# Antibody design against the bacterial glycine cleavage system H protein

Target sequence (residues written without a prefix): MSNVPADLRYAKSHEWLKLEADGTATIGITDYAQSSLGDITYVQLPKVGAALKAGETFGVVESVKAASDLYAPAGGTVVAVNAELDSAPDAVNRAPYAEGWMLKLKLANPADANALLNAADYGKLLG

Starting antibody Fv (heavy chain H:, light chain L:, each numbered sequentially): VH: EVQLVQSGAEVKKPGASVKVSCKASGFTSTAPTVHWVRQRPGQGLEWIGWILTNNGKTMFDPKFQGKARITVDASISTAYLELSRLRSDDTAVYYCSRHSGEYWGQGTLVTVSS VL: AVVMTQTPLSLPVTLGQPASISCKSSQSYSLLDLDTELNWFQQRPGQSPKRLIYLVSNRDSGVPDRFSGSGSGTDFTLKISRVEAEDLGVYYCWQKVQGPATFGQGTKLEIK

Folding the sequences together gives this model.
Amino acid sequence: MSNVPADLRYAKSHEWLKLEADGTATIGITDYAQSSLGDITYVQLPKVGAALKAGETFGVVESVKAASDLYAPAGGTVVAVNAELDSAPDAVNRAPYAEGWMLKLKLANPADANALLNAADYGKLLG
Amino acid sequence: EVQLVQSGAEVKKPGASVKVSCKASGFTSTAPTVHWVRQRPGQGLEWIGWILTNNGKTMFDPKFQGKARITVDASISTAYLELSRLRSDDTAVYYCSRHSGEYWGQGTLVTVSS
Amino acid sequence: AVVMTQTPLSLPVTLGQPASISCKSSQSYSLLDLDTELNWFQQRPGQSPKRLIYLVSNRDSGVPDRFSGSGSGTDFTLKISRVEAEDLGVYYCWQKVQGPATFGQGTKLEIK
């Protein structure tokens, strides 16, 4: 049984989004996704300043067995990336909702977070 | 407008090499990966390989390992496919693709004949 | 490498009728348990491929809702609820999750 924090929003592609009061959002992959991938060895993230649309691939996460595209759960401009993942990509395995965060977006429309799954509905997706 | 524009058709003799380019324009972000795909006359799509755009890491279908080389010049938003030791059965249309297949170039016909 | 097997390879249809295309992988994606990078592409005669469906079931922007994708494990399906003339062409499934990415052989959708 994977951890699904109640206060986050979720994409069907297994990215989580935490909406902040200032309209920015922090994004990473869920505990389910990191567990499914196994030991993560590389994370490619976009540059600060990149403009993303919802559903756009923004990066790649690679484990010893697989590589998976990362999909933007909402549109916006990248304002930060987690540079620690360059040297310690396994932080995604250890703490997917904390030190394993991937990027921060300035959302084009903060209300777009409401179209994402809540924890209950994402939990149903996992079965 | 966003688009992938590939270099023009090539005619080559057996044993030669070819380098096909794929320039991205109008995009607001850099794609994480670029894929190359081949389609021989009357045949289906064949995946050749991909490149991670940040670090240049590549992966190839085994039948293209050692034959194909994929590179990126980020300064001009251009990916390249180089094929060596061309044979007549390398005659095909070669496509580049970004964003997990959301965008495709127009294709480049490479004809290999004596 | 994962082999993607499409059936049928040729699918004659009457316009206005449904069509269904199967794609089976040689390996299950159960080890990853993620939505598979399983995409469906349409290629009209003389054109570049166009993505219709990504991650098994998500339609791309501008793709008519008569197209739907479904499946899990090794079995995936593309359905067209009512075939229109513009739908004629060749359809490919494609996976990227394990090892070299691989296409199915293609299914040619043509008028009966």

All structures and outcomes were computational predictions, not experimental measurements.

## Design 1

With the replacements H:Asn54Gly and L:Leu34Pro, the design ranked better than the starting antibody and became the reference. In CDR-H2, glycine traded asparagine's packing on target Gln44 and hydrogen bond to the Leu45 backbone for a backbone bond to Gln44. In CDR-L1, proline kept Ala33, Ser36 and Leu37 but released His14 and Tyr32, which bonded to the L:Leu32 backbone. Proline may have stiffened the loop, though neither replacement was tested alone.

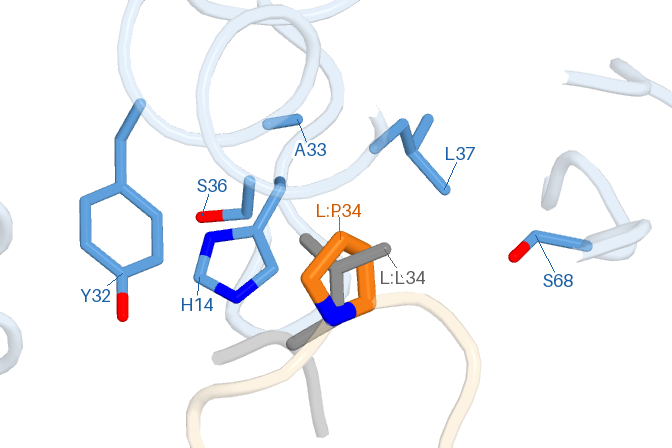
L:Leu34Pro near His14, Tyr32, Ala33, Ser36 and Leu37, with the old side chain gray, the new one orange and target residues blue. In every panel, a dashed line is a polar contact in that particular model; the text follows the consensus of the predictions, so the two can differ.

## Design 2

L:Asn58Asp outperformed the reference in silico and was kept. The CDR-L2 asparagine had no stable partner, whereas aspartate formed a salt bridge with target Lys12. L:Leu55 and L:Ser57 also gained hydrogen bonds to that lysine, suggesting that the charge anchored the loop.

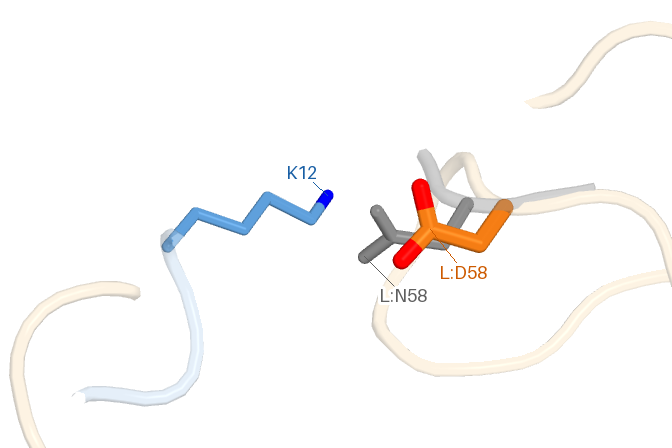
L:Asn58Asp beside target Lys12.

## Design 3

Pairing L:Ser57Tyr with L:Asp58Trp ranked worse. Tryptophan merely packed against Lys12, tyrosine found no lasting contact, and the L:Leu55 backbone bond disappeared. Aromatic bulk was apparently a poor substitute for polar partners around the lysine.

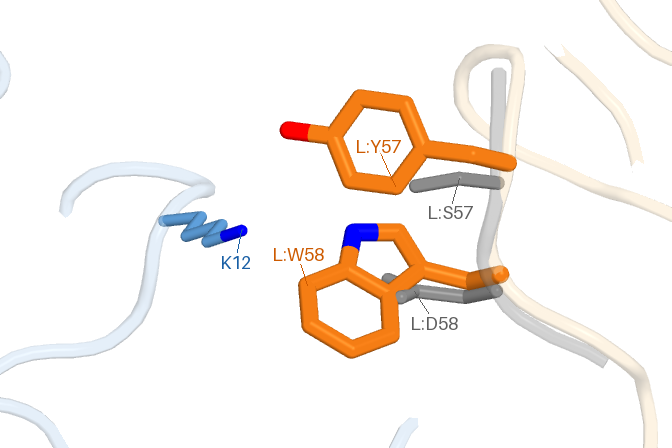
L:Ser57Tyr and L:Asp58Trp near target Lys12.

## Design 4

H:Leu52Phe with L:Pro34Ala underperformed in silico. In CDR-H2, phenylalanine added Val60 and Glu62 to leucine's contact with Ala67. Alanine shifted toward His14, Tyr32 and Leu126, abandoning proline's packing on Ala33, Ser36 and Leu37 and its backbone bond to Ser68. That loss may have outweighed the additions.

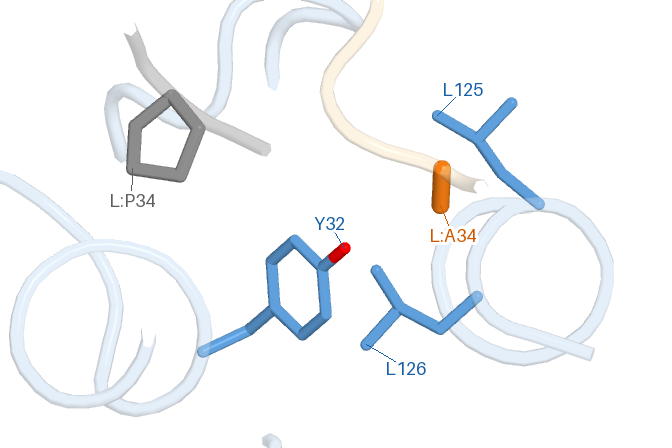
L:Pro34Ala with target Tyr32, Leu125 and Leu126, the old binder overlaid on the new pose.

## Design 5

H:Leu52Ile ranked better and joined the reference. Packing moved from Ala67 to Tyr42, whose ring plausibly suited the branched hydrophobic side chain. In CDR-H3, H:Glu102 and H:Tyr103 engaged target Lys53 while contacts with Thr57 were lost, so the benefit may have been partly indirect.

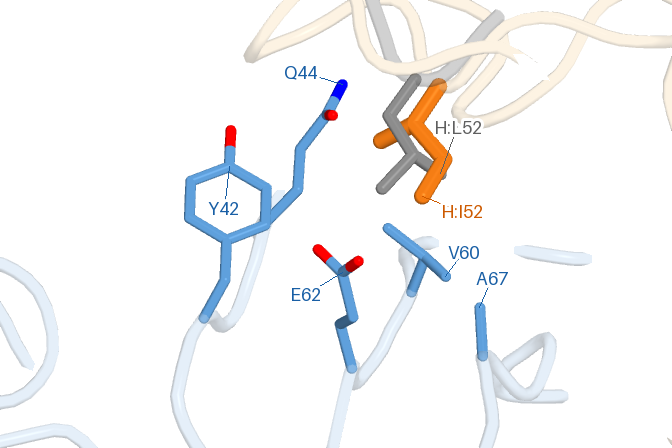
H:Leu52Ile among target Tyr42, Gln44, Val60, Glu62 and Ala67.

## Design 6

The combination of H:Gly54Asp, L:Leu31Pro and L:Pro34Leu ranked far worse. Aspartate retained bonds to Tyr42 and Gln44 and added packing. L:Pro31 lost leucine's faint touch on His14, L:Leu34 gave up Ser36 and Ser68, and the L:Leu32 bond to His14 vanished. A disturbed CDR-L1 was one possible cause.

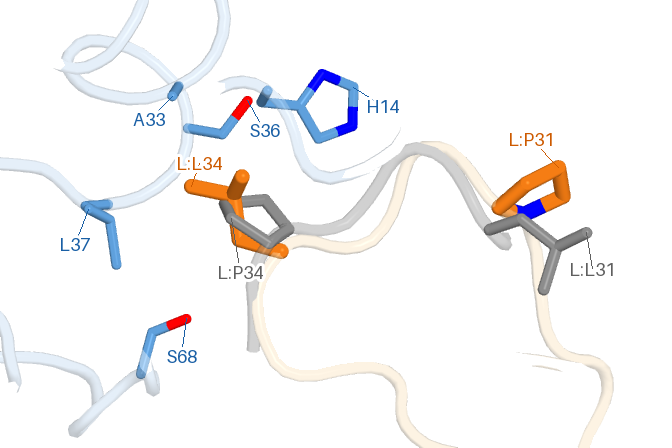
L:Leu31Pro and L:Pro34Leu near target His14, Ala33, Ser36, Leu37 and Ser68.

## Design 7

H:Gly54Leu, H:Tyr103Asn and L:Tyr54Trp together underperformed by a wide margin in silico. Leucine packed on Gln44 but lost glycine's bond to Tyr42, and the shorter asparagine no longer reached Lys53. The framework tryptophan covered Gly55 and Tyr71 as tyrosine had. Polar links to Asp69 and Lys12 also dropped out, leaving no single culprit.

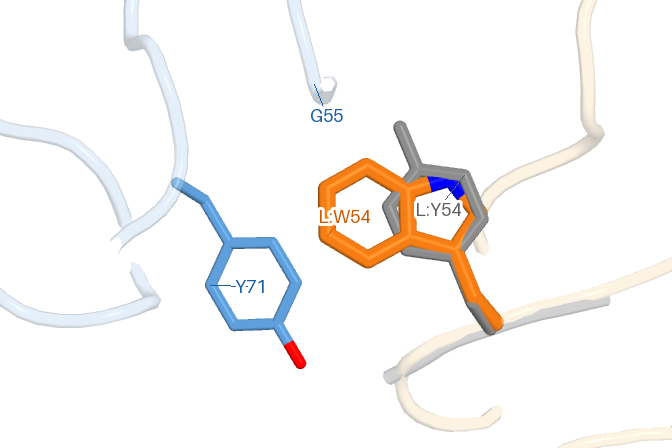
L:Tyr54Trp against target Gly55 and Tyr71.

## Design 8

The design carrying H:Ser29Phe and L:Asp35Glu ranked worse. In CDR-H1, serine had brushed Pro46, Ala50, Leu52 and Glu56; phenylalanine only grazed Glu56, and H:Thr28 lost its bond to the Ala51 backbone. In CDR-L1, glutamate kept Ala66 but lost a backbone bond to Ser68. The ring seemed not to have found a seat.

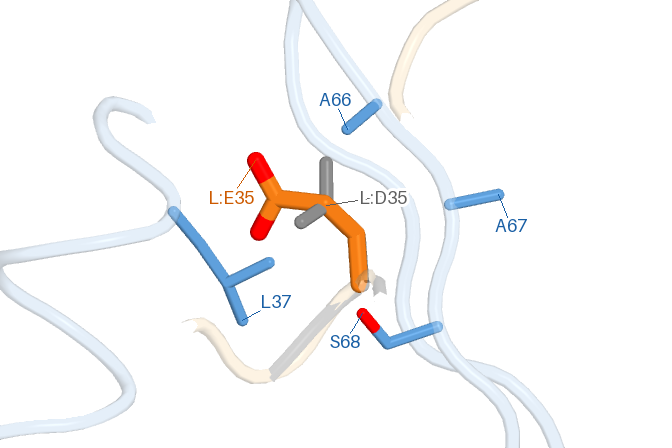
L:Asp35Glu near target Leu37, Ala66, Ala67 and Ser68.

## Design 9

Introducing H:Gly54Glu and L:Leu55Asn left the design ranking far worse. Glutamate still bonded to Tyr42 and Gln44, but CDR-H3 let go of Lys53. Asparagine stayed against Tyr71 without leucine's backbone bond to Lys12, and its polar amide probably suited that ring less well.

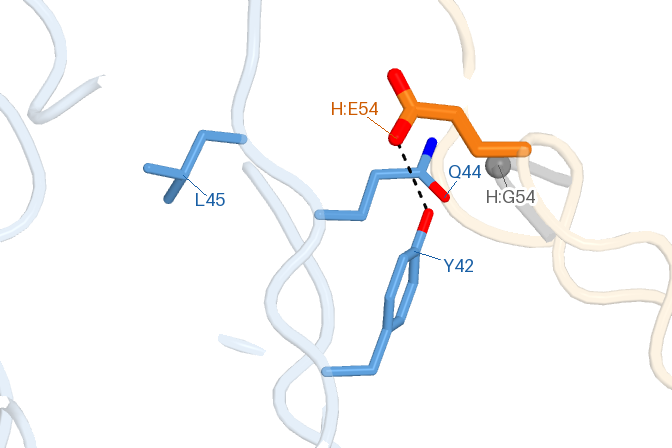
H:Gly54Glu beside target Tyr42, Gln44 and Leu45.

## Design 10

Alone, L:Asp35Glu ranked about level with the reference and was not adopted. It again kept Ala66 and lost the Ser68 bond, which therefore looked dispensable. This pointed to phenylalanine as the likelier liability in design 8.

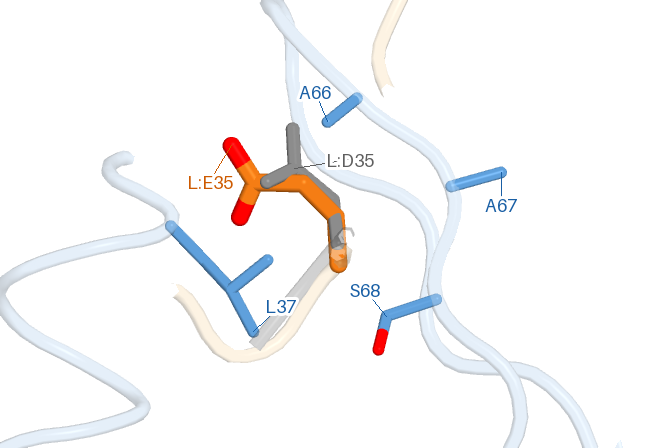
L:Asp35Glu with target Leu37, Ala66, Ala67 and Ser68.

## Design 11

H:Gly54Lys underperformed in silico. Lysine packed on Tyr42 and Gln44 and reached Asp86 for a salt bridge, yet glycine's Tyr42 bond, both Lys53 links and one Lys12 bond disappeared. Every design restoring a side chain here had ranked lower, suggesting that the loop needed glycine's small size or backbone freedom.

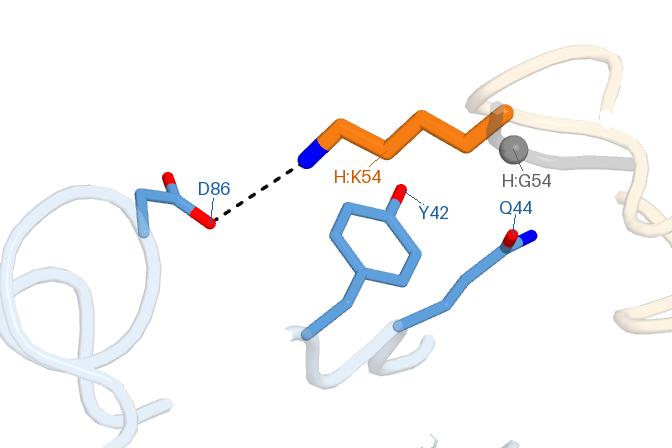
H:Gly54Lys with target Tyr42, Gln44 and Asp86.

## Design 12

H:Ser29Ile, H:Pro32Tyr and L:Leu38Phe jointly ranked worse. Isoleucine lost serine's light contacts, and L:Phe38, like the leucine before it, had no steady target partner. Tyrosine gained a backbone bond to Gln44 but surrendered proline's packing on Thr57, Gly59 and Val60, a surface that may have favored the compact ring.

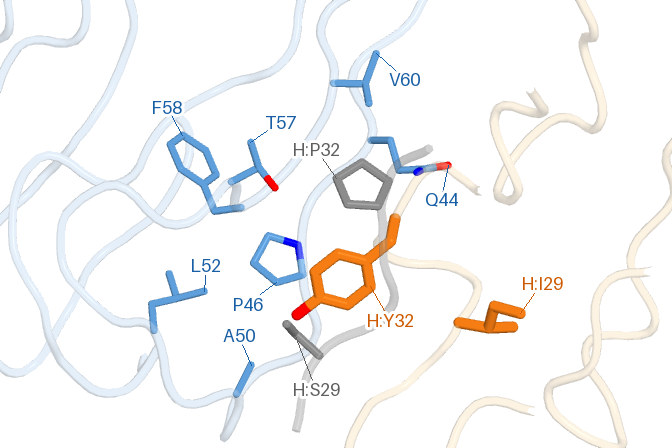
H:Ser29Ile and H:Pro32Tyr near target Gln44, Pro46, Leu52, Thr57, Phe58 and Val60.

## Design 13

The ranking was essentially unchanged by H:Lys57Arg with L:Gln98Glu. Arginine preserved lysine's packing and salt bridge with Glu62, consistent with either positive residue serving. In CDR-L3, glutamate lost glutamine's packing on Lys65 and Ala66 at no evident cost.

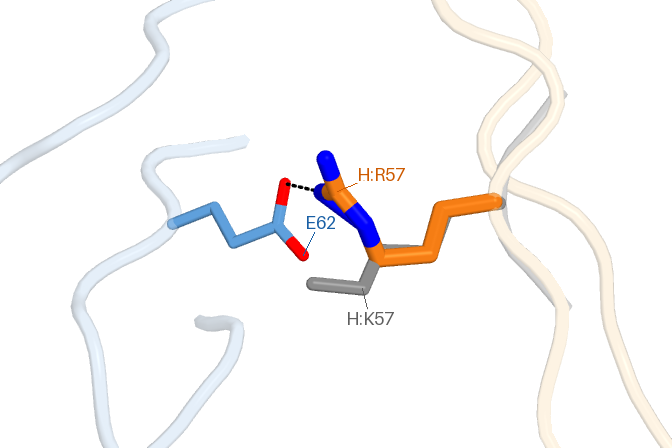
H:Lys57Arg beside target Glu62.

## Design 14

L:Leu32Phe, L:Asp35Trp and L:Glu37Asp roughly matched the reference. Phenylalanine left His14, Tyr32, Leu125 and Leu126 and only skimmed Ala66. Tryptophan moved from aspartate's place on Ala66 to pack on Ser13, Ala33, Leu37 and Ser68, perhaps compensating. L:Asp37 retained both the Tyr71 hydrogen bond and the like-charge proximity to Asp69.

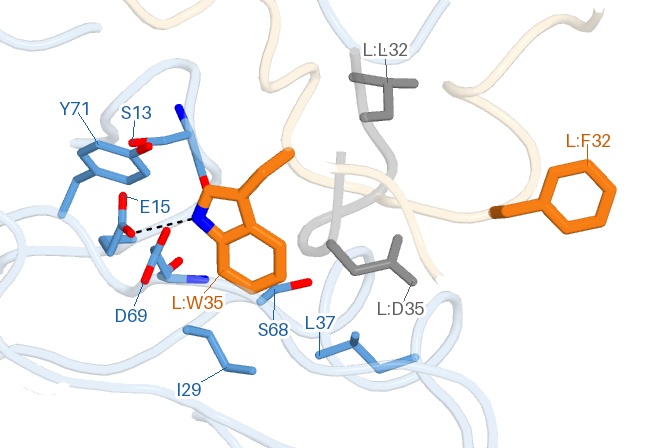
L:Leu32Phe and L:Asp35Trp near target Ser13, Leu37, Ser68, Asp69 and Tyr71, the old binder overlaid on the new pose.

## Design 15

H:Ser29Phe, H:His99Ser and L:Asp35Glu outperformed the reference in silico, and all three were kept. Phenylalanine now packed on Pro46, Ala50, Leu52, Glu56 and Phe58, while L:Glu35 stayed on Ala66. In CDR-H3, histidine had lain against Glu56; serine rested on Thr57, and H:Glu102 switched from Lys53 to Thr57.

Only H:His99Ser distinguished this design from design 8. The smaller residue probably let the phenylalanine settle into its largely hydrophobic patch, although serine was never tested alone.

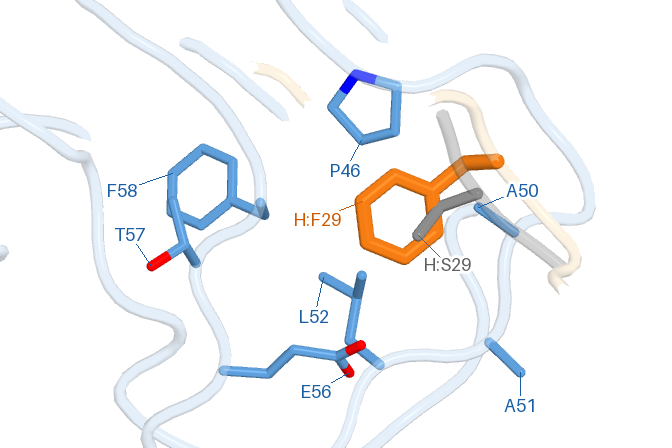
H:Ser29Phe among target Pro46, Ala50, Leu52, Glu56 and Phe58.

## Design 16

With H:Pro32His and L:Asp58Asn, the design ranked about the same, so the reference stood. Histidine kept Thr57 and added hydrogen bonds to it and Gln44, but left Gly59 and Val60. Asparagine forfeited the Lys12 salt bridge, and H:Phe29 lost Pro46 and Ala50. The new bonds may have offset these losses.

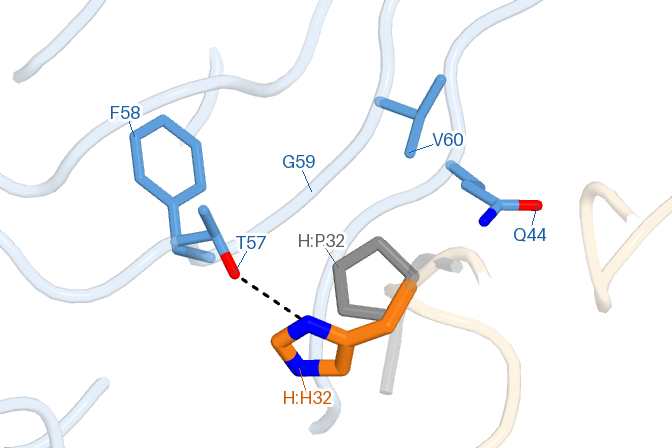
H:Pro32His near target Gln44, Thr57, Phe58, Gly59 and Val60.

## What the predictions favored

Design 15 was best overall, ranking far better than the start with a confidently predicted interface. It carried H:Ser29Phe, H:Leu52Ile, H:Asn54Gly, H:His99Ser, L:Leu34Pro, L:Asp35Glu and L:Asn58Asp.

Final sequence: VH: EVQLVQSGAEVKKPGASVKVSCKASGFTFTAPTVHWVRQRPGQGLEWIGWIITGNGKTMFDPKFQGKARITVDASISTAYLELSRLRSDDTAVYYCSRSSGEYWGQGTLVTVSS VL: AVVMTQTPLSLPVTLGQPASISCKSSQSYSLLDPETELNWFQQRPGQSPKRLIYLVSDRDSGVPDRFSGSGSGTDFTLKISRVEAEDLGVYYCWQKVQGPATFGQGTKLEIK

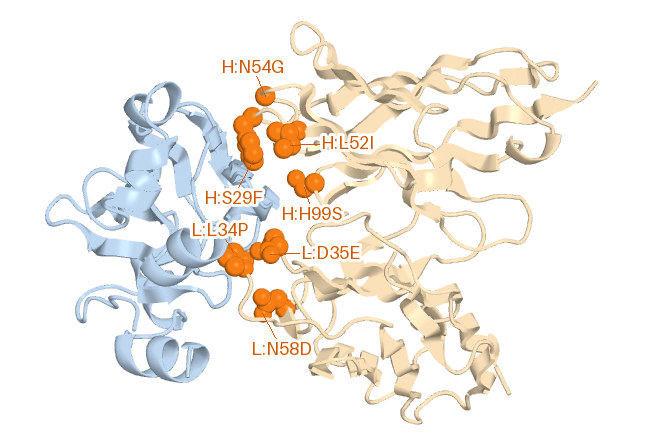
The final complex, with the target pale blue, the binder pale orange and side chains differing from the start as orange spheres.

On the heavy chain, the predictions favored H:Ile52 against Tyr42, H:Gly54 beside Gln44 and a positive residue at H:57 facing Glu62. The patch around Pro46, Leu52 and Phe58 rewarded H:Phe29 only when accompanied by the small H:Ser99.

On the light chain, they favored compact L:Pro34 against Ala33, Ser36 and Leu37, with L:Ser57 and negatively charged L:Asp58 around Lys12. L:Tyr54 and L:Leu55 covered Tyr71, while L:35 accepted either acidic residue.

They argued against adding a side chain at H:54, crowding Lys12 with aromatics, or enlarging H:29 without adjusting H:99. Extra contacts, even a salt bridge, did not guarantee a better ranking.